Biochemist: The target is chorismate mutase from Vibrio: MARQTHHLDNVIARLLRDRGLIKHEIESYLKREVYHLQPNEIAKVKKYAMHFGLDAQGKLIEEILEIRRESLIHKLTHSAIETKPLSVA

The starting binder is this nanobody: QVQLQESGGGLVQAGGSLRLSCAASGSSISNYIVGWYRQAPGKQRELVAVITRRSTDYADSVKGRFTISRDNAKNTVYLQMDSLRPEDTAVYYCNALDYTNPPSEYWGQGTQVTVSS

Predicted complex (target, then binder):
Amino acid sequence: MARQTHHLDNVIARLLRDRGLIKHEIESYLKREVYHLQPNEIAKVKKYAMHFGLDAQGKLIEEILEIRRESLIHKLTHSAIETKPLSVA
Amino acid sequence: QVQLQESGGGLVQAGGSLRLSCAASGSSISNYIVGWYRQAPGKQRELVAVITRRSTDYADSVKGRFTISRDNAKNTVYLQMDSLRPEDTAVYYCNALDYTNPPSEYWGQGTQVTVSS
């Protein structure tokens, strides 16, 4: 997780702390659940760069991360995700 | 599962306009990244416009002439094509990609756009 502090990461971190996760578990959770791109996402990002340039690639990556952050915040706030601490493998 | 249904293609004179629609059924595509691709005979399929929740982008060849938009209440994405040129002749395809985890990707059947000179 390169040196970024996004305000929604801080919201997710607070929600995870409230569920009992500690700092390294929260960092691992964010890396896995927000920042890791799946193979078809990587393919789309590469196609974006080919057609629209590297600036558009960065915008697409930011949109992917925002969608994921918002989905996680919704789940952590409104859904019964396990009452035990989340796995951070 | 999402199904995409394209409409609005047809024959139009150069300088004319068409509006393509990509109507989704099955699930909301409000968080999906939706793109319009086109494929002319003998050419590779190319991405011409894309809409996300926060932004739009266009290929240089269509910038200023095409406008992509989304109506989430109708679960539909549009491509307004103005100042059409013969080189815009192609089959136009809608693509929707859900970037939540796990991701899903869907394609429409395509709609023919023919621009006469």
């Amino acid at each position: 997780m390169a040196r970024q502090t996004h305000h929604l990461d801080n919201v997710i971190a607070r929600l995870l702390r409230d569920r009992g996760l500690i700092k390294h578990e929260i960092e691992s959770y964010l890396k896995r659940e927000v920042y890791h791109l799946q193979p078809n996402e990587i393919a789309k990002v590469k196609k974006y760069a080919m057609h629209f340039g590297l600036d558009a690639q960065g915008k697409l990556i930011e949109e992917i991360l925002e969608i994921r952050r918002e989905s996680l915040i919704h789940k952590l706030t409104h859904s019964a995700i396990e009452t035990k601490p989340l796995s951070v493998a | 599962q999402v199904q995409l249904q394209e409409s609005g293609g047809g024959l139009v004179q150069a300088g004319g306009s068409l509006r393509l629609s990509c109507a989704a059924s099955g699930s909301s595509i409000s968080n999906y990244i939706v793109g319009w691709y086109r494929q002319a005979p003998g050419k590779q399929r190319e991405l011409v416009a894309v809409i996300t929740r926060r932004s739009t982008d266009y290929a240089d060849s269509v910038k200023g002439r095409f406008t992509i938009s989304r109506d989430n209440a109708k679960n539909t994405v549009y491509l307004q094509m103005d100042s059409l040129r013969p080189e815009d002749t192609a089959v136009y395809y809608c693509n929707a990609l859900d970037y939540t985890n796990p991701p899903s990707e869907y394609w429409g059947q395509g709609t023919q756009v023919t621009v006469s000179s």

Structural biologist: Every structure and binding outcome here comes from computation, not experiment.

Biochemist: Numbering each chain sequentially, does the binder swap E105S tighten or loosen binding?

Structural biologist: The prediction is looser binding. E105 in CDR3 forms a salt bridge with target K44, which short, neutral serine cannot replace. The variant has no reliable pose.

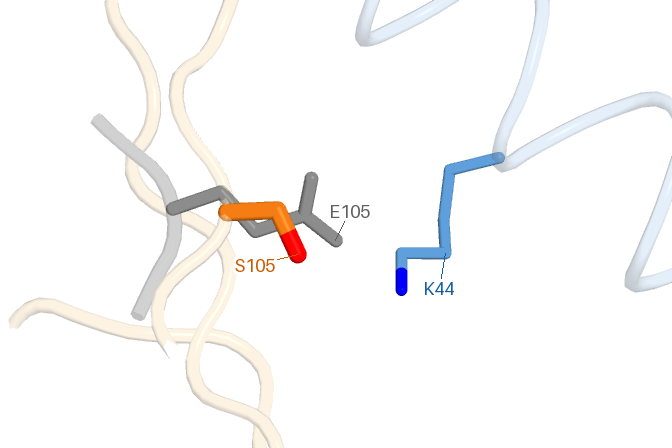
E105S is overlaid on the earlier pose beside target K44, with the old side chain gray, the new orange and the target blue. Here and below, any dashes link polar atoms that lie close in one sampled model; some don't hold up in repeat predictions, and the text doesn't count them.

Biochemist: Would Y99R bind any differently from the baseline, our best design so far?

Structural biologist: Yes, more weakly, as modelled. Y99 in CDR3 rests against target E41 and I64 and makes a backbone hydrogen bond to target R68. Arginine's placement is uncertain, but a flexible, charged chain probably suits this partly hydrophobic patch less than a ring does.

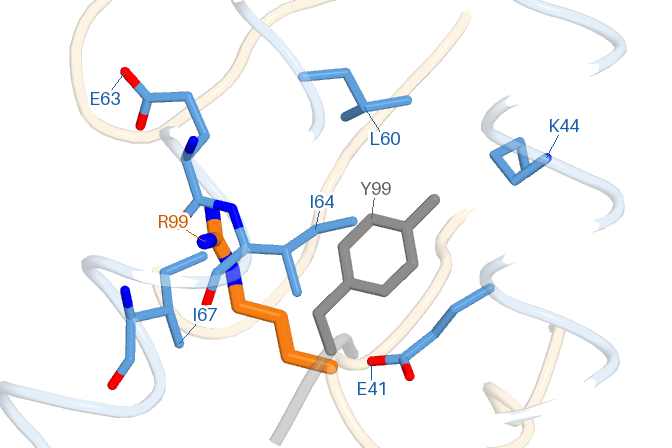
Y99R is overlaid on the earlier pose among target E41, K44, E63 and I64.

Biochemist: Describe the predicted effect of Y99D.

Structural biologist: Decline. No dependable pose emerges, but aspartate removes the ring and might bring negative charge close to target E41.

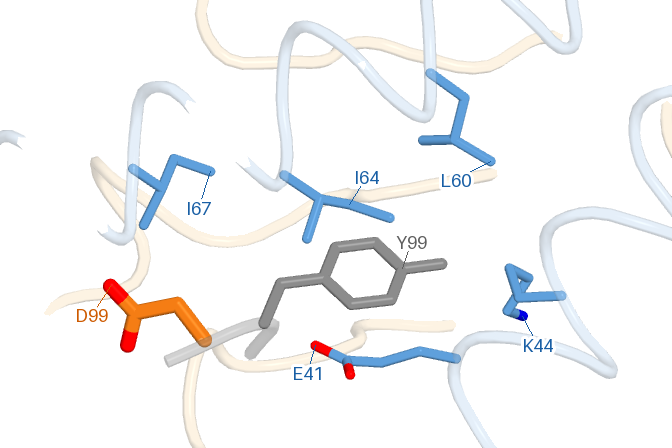
Y99D is overlaid on the earlier pose near target E41, K44 and I64.

Biochemist: Will L97V let the binder engage more strongly?

Structural biologist: Yes, in the prediction, so it becomes the baseline. L97 in CDR3 lies against target K44, whereas the shorter valine only grazes it. Binder I33 gains contact with target I67, and binder D57 with target Y48, so the smaller side chain may let other loops settle closer.

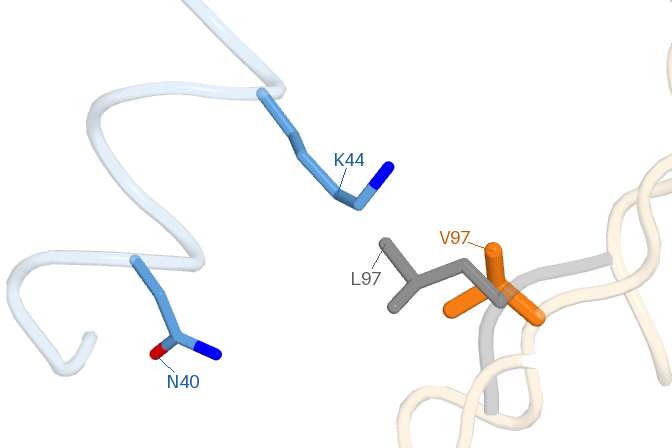
L97V is shown beside target N40 and K44.

Biochemist: Is binding lower or higher after R53D+D57Y?

Structural biologist: Predicted binding is much lower. In CDR2, R53 forms a salt bridge with target E70, while D57 hydrogen-bonds to target Y48 and touches both it and F52. Aspartate could repel E70 and tyrosine could crowd those rings, but the pose is unresolved and neither swap is isolated.

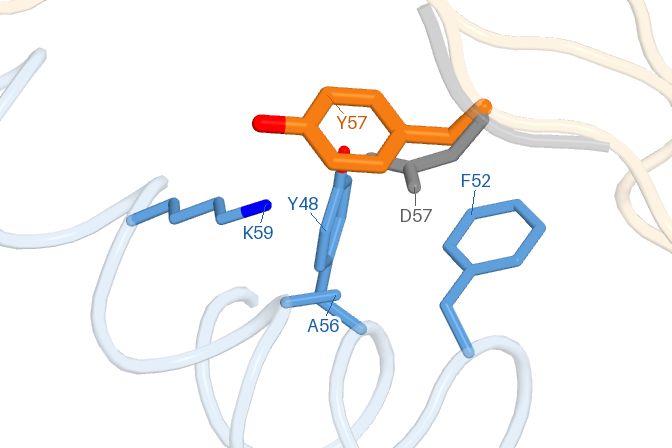
D57Y is overlaid on the earlier pose near target Y48, F52 and K59.

Biochemist: With Y99L, is binding tightened or loosened?

Structural biologist: Loosened, by the look of the model, with no trustworthy pose. Leucine is hydrophobic, but perhaps lacks the breadth to span target E41 and I64 as tyrosine does.

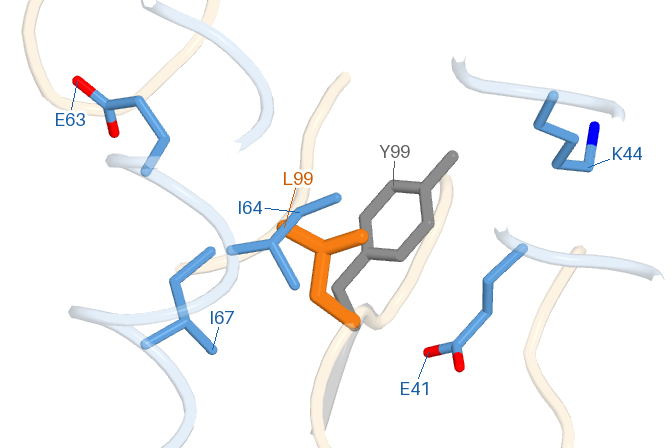
Y99L is overlaid on the earlier pose near target E41, I64 and I67.

Biochemist: Would Y99W bind any differently from the baseline?

Structural biologist: Yes, it is predicted to bind far more strongly, and it carries forward. Tryptophan retains tyrosine's packing against target E41 and I64 and also reaches K44, V45, Y48 and I67, although the backbone bond to R68 goes. Its larger ring system plausibly fills this helical surface better. Elsewhere, binder T52 gains a hydrogen bond to target E63, while binder D57 lets go of target Y48.

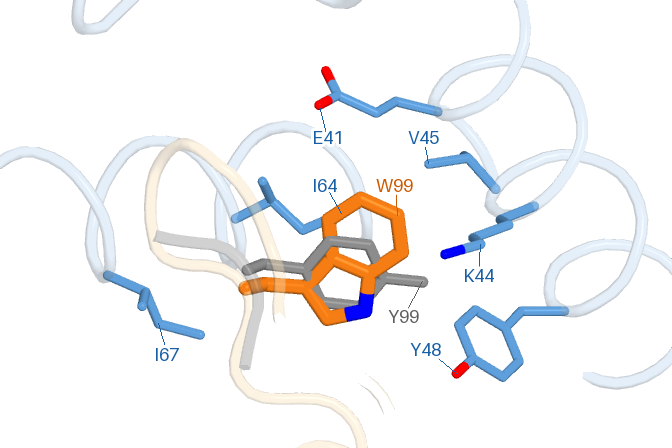
Y99W is shown among target E41, K44, V45, Y48, I64 and I67.

Biochemist: What is the computed consequence of N31E+N95T?

Structural biologist: Decline. N31 in CDR1 brushes target I67, and N95 in CDR3 brushes target Y48; neither replacement holds a consistent contact. Binder I33 and L47 also lose Y48, and binder R54 loses its salt bridge to target E66. The cost may be indirect, and could come from either swap.

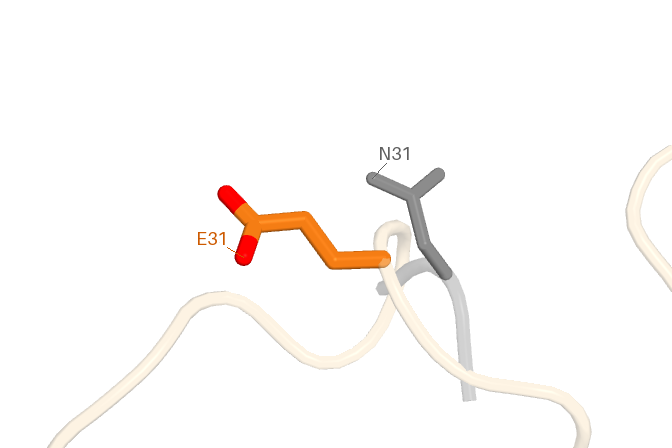
N31E is shown with no target residue close enough to draw.

Biochemist: Will T56L make the binder engage more strongly?

Structural biologist: No, about as strongly in the model, so the baseline stays. T56 in CDR2 has no persistent target contact, and leucine merely skims target F52. The bridge from binder R54 to target E66 disappears without evident net cost.

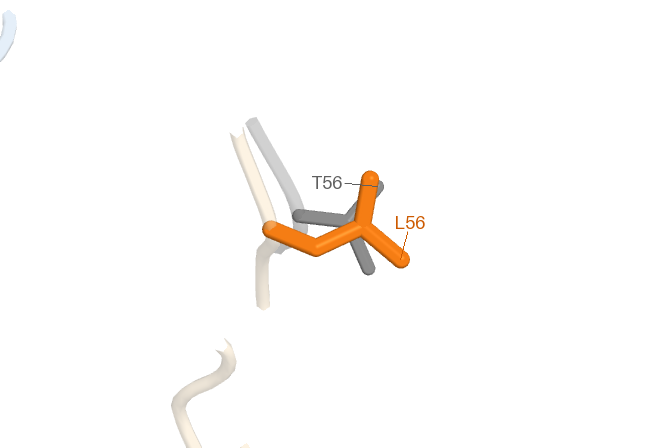
T56L is shown with no target residue in drawing range.

Biochemist: Is binding lower or higher after Y58S+W99L?

Structural biologist: Much lower, by prediction, and without a settled pose. Y58 in CDR2 hardly meets target H51, whereas binder W99 packs extensively. Losing tryptophan seems the likelier cause, given leucine's earlier showing there, though this trial cannot separate the two.

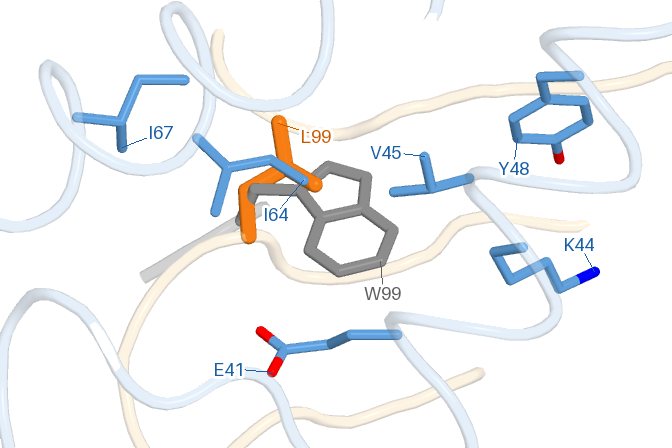
W99L is shown among target E41, K44, V45, Y48, I64 and I67.

Biochemist: Does D57N+P103S tighten or loosen binding?

Structural biologist: It greatly tightens predicted binding, and both swaps join the baseline. Binder N57 keeps aspartate's contact with target F52 and restores a hydrogen bond to target Y48. In CDR3, P103 simply rests against target E41, while serine adds side-chain and backbone hydrogen bonds to it. Unlike proline, serine has a hydroxyl and a backbone NH to offer a carboxylate. Binder W99 also gains a backbone bond to target R68. The credit belongs to the pair.

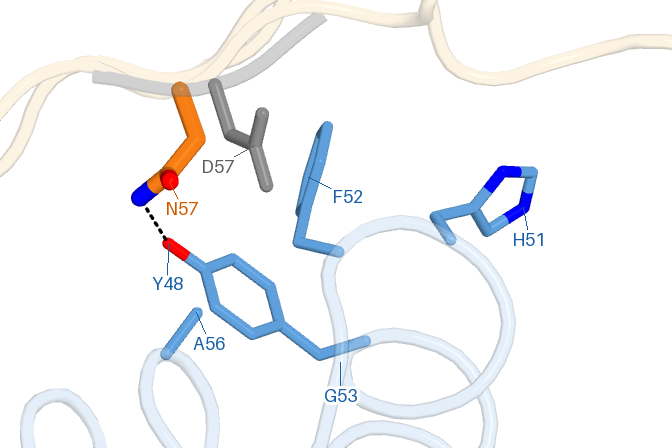
D57N is shown near target Y48, H51 and F52.

Biochemist: Would going back with W99Y change binding now?

Structural biologist: Yes, it is computed to be far weaker. Tryptophan contacts target E41, K44, I64 and R68; tyrosine instead lies against E63, I64 and I67, hydrogen-bonding to E63. Binder T100 loses target S71, and binder N101 loses its bonds to the backbone of target R32 and E33. Tryptophan may therefore help position the whole loop.

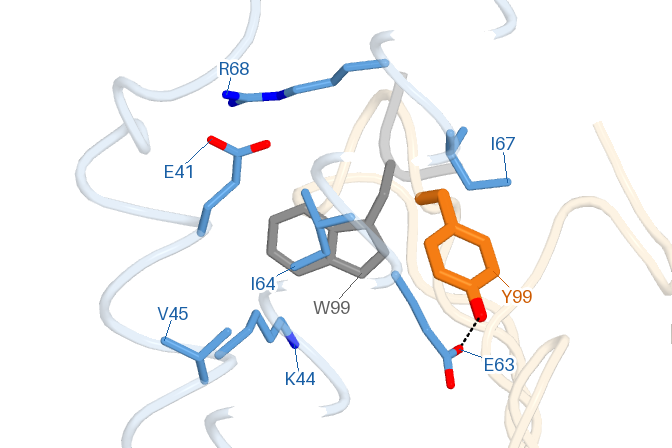
W99Y is shown among target E41, K44, E63, I64, I67 and R68.

Biochemist: Give me a verdict on the predicted effect of S103E.

Structural biologist: Decline, and a steep one. Serine's hydrogen bonds to target E41 vanish, and glutamate finds no stable partner, possibly because the two acids repel. Binder N101 also loses its bonds to the target backbone and its packing against target R68.

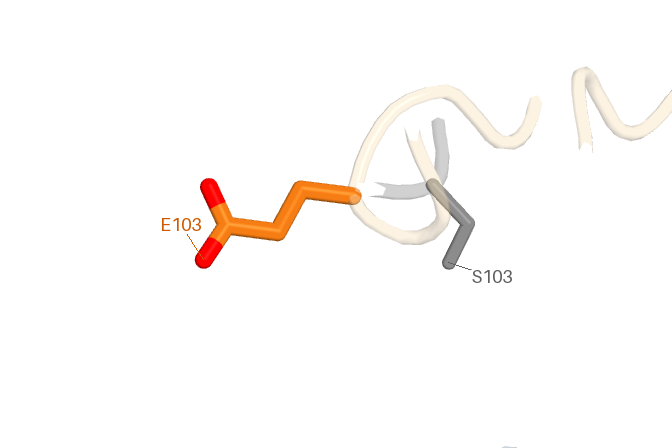
S103E is shown with the old binder overlaid on the new pose and no target residue near enough to draw.

Biochemist: Will E105Q strengthen engagement?

Structural biologist: No, binding is expected to be far weaker, and no convincing pose appears. Glutamine is about glutamate's size but cannot form the salt bridge to target K44. Together with E105S, this suggests that the charge itself matters.

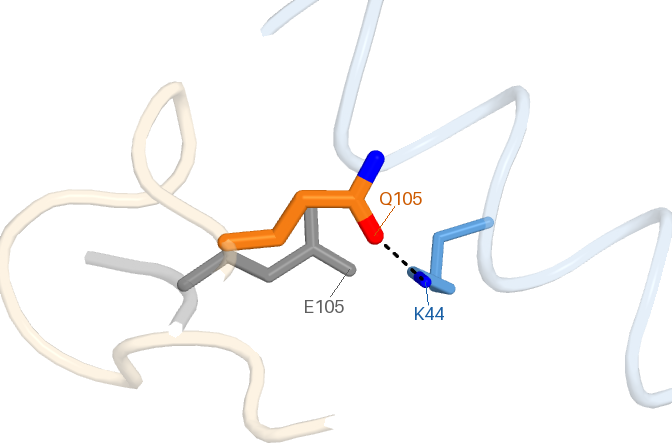
E105Q is shown beside target K44.

Biochemist: Is binding lower or higher with W99Y+T100S?

Structural biologist: Much lower, as modelled. The pair removes tryptophan's broad ring system and a methyl group from CDR3's T100, which touches target S71. The new contacts are uncertain, and since W99Y alone is already costly, serine's share is unknown.

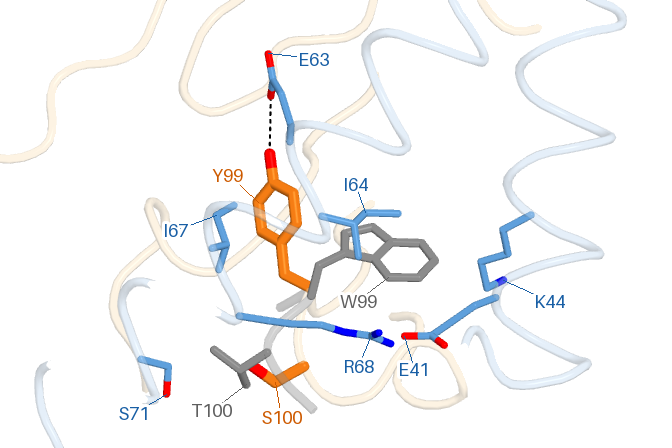
W99Y+T100S is shown near target E41, K44, I64, R68 and S71.

Biochemist: With T100E, is binding tightened or loosened?

Structural biologist: Greatly loosened, the prediction says. Glutamate trades threonine's packing against target S71 for a hydrogen bond and reaches target I67. However, binder W99 loses its backbone bond to target R68, and binder N101 its bonds to the backbone of target R32 and E33. Accommodating the longer, charged side chain may displace the loop.

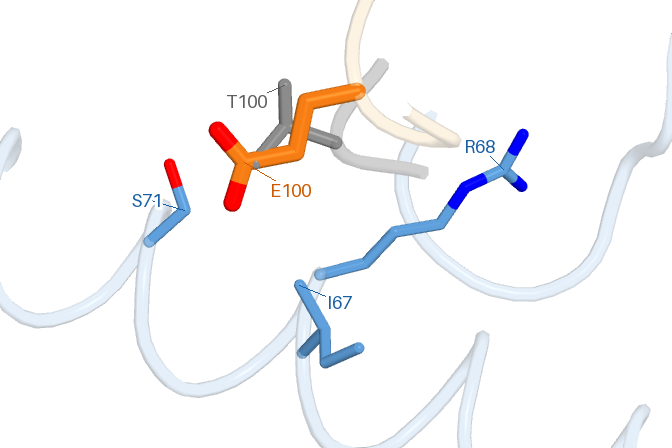
T100E is shown beside target I67, R68 and S71.

Biochemist: Would N101H bind any differently from the baseline?

Structural biologist: No, predicted binding is essentially unchanged, so asparagine stays. N101 in CDR3 hydrogen-bonds to target R32 and E33 and leans on R68. Histidine lies against E33 and R68 without those bonds, so either its packing compensates or the bonds contribute little.

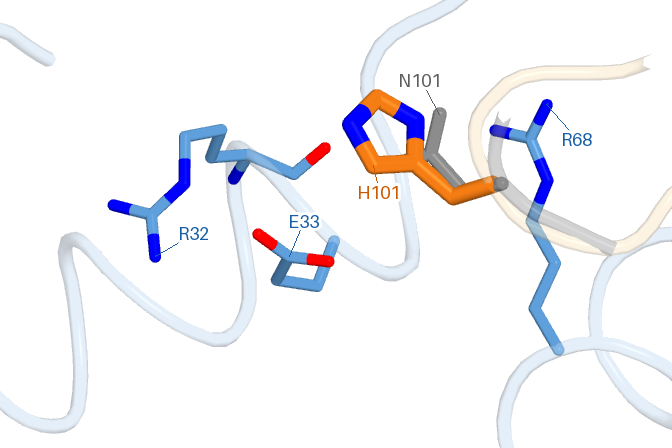
N101H is shown beside target R32, E33 and R68.

Biochemist: Which design is best overall?

Structural biologist: The one carrying D57N+L97V+Y99W+P103S, which has a confidently modelled interface and far stronger predicted binding than the start: QVQLQESGGGLVQAGGSLRLSCAASGSSISNYIVGWYRQAPGKQRELVAVITRRSTNYADSVKGRFTISRDNAKNTVYLQMDSLRPEDTAVYYCNAVDWTNPSSEYWGQGTQVTVSS

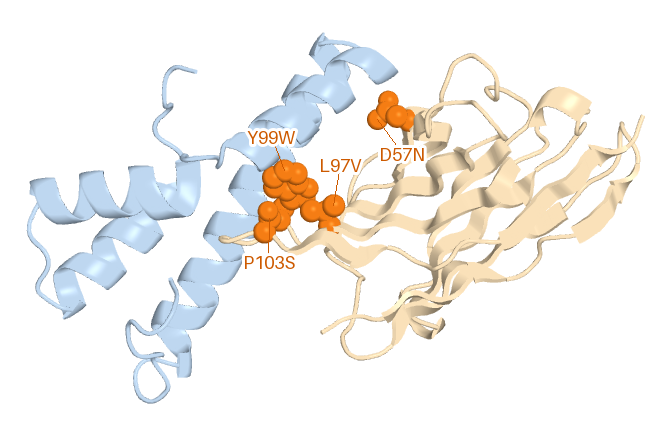
The final complex shows the target in pale blue and the binder in pale orange, with side chains changed from the start as orange spheres.

Biochemist: What does this target want from a binder?

Structural biologist: The predictions favor a CDR3 with tryptophan at 99 against target E41, K44 and I64, and a negative charge at 105 facing K44. They prefer compact valine at 97, threonine over glutamate at 100, and the neutral hydrogen-bonding pair of binder N57 and S103, facing target Y48 and E41 respectively.

Around these, binder I33, L47 and V50 supply hydrophobic packing across target L60, H51, F52 and Y48. Binder T52, R53 and R54 meet the target's acidic E63, E70 and E66, though none of these supporting positions is tested alone.

The predictions disfavor smaller or charged residues at binder position 99, neutralizing 105, and placing glutamate at 100 or 103.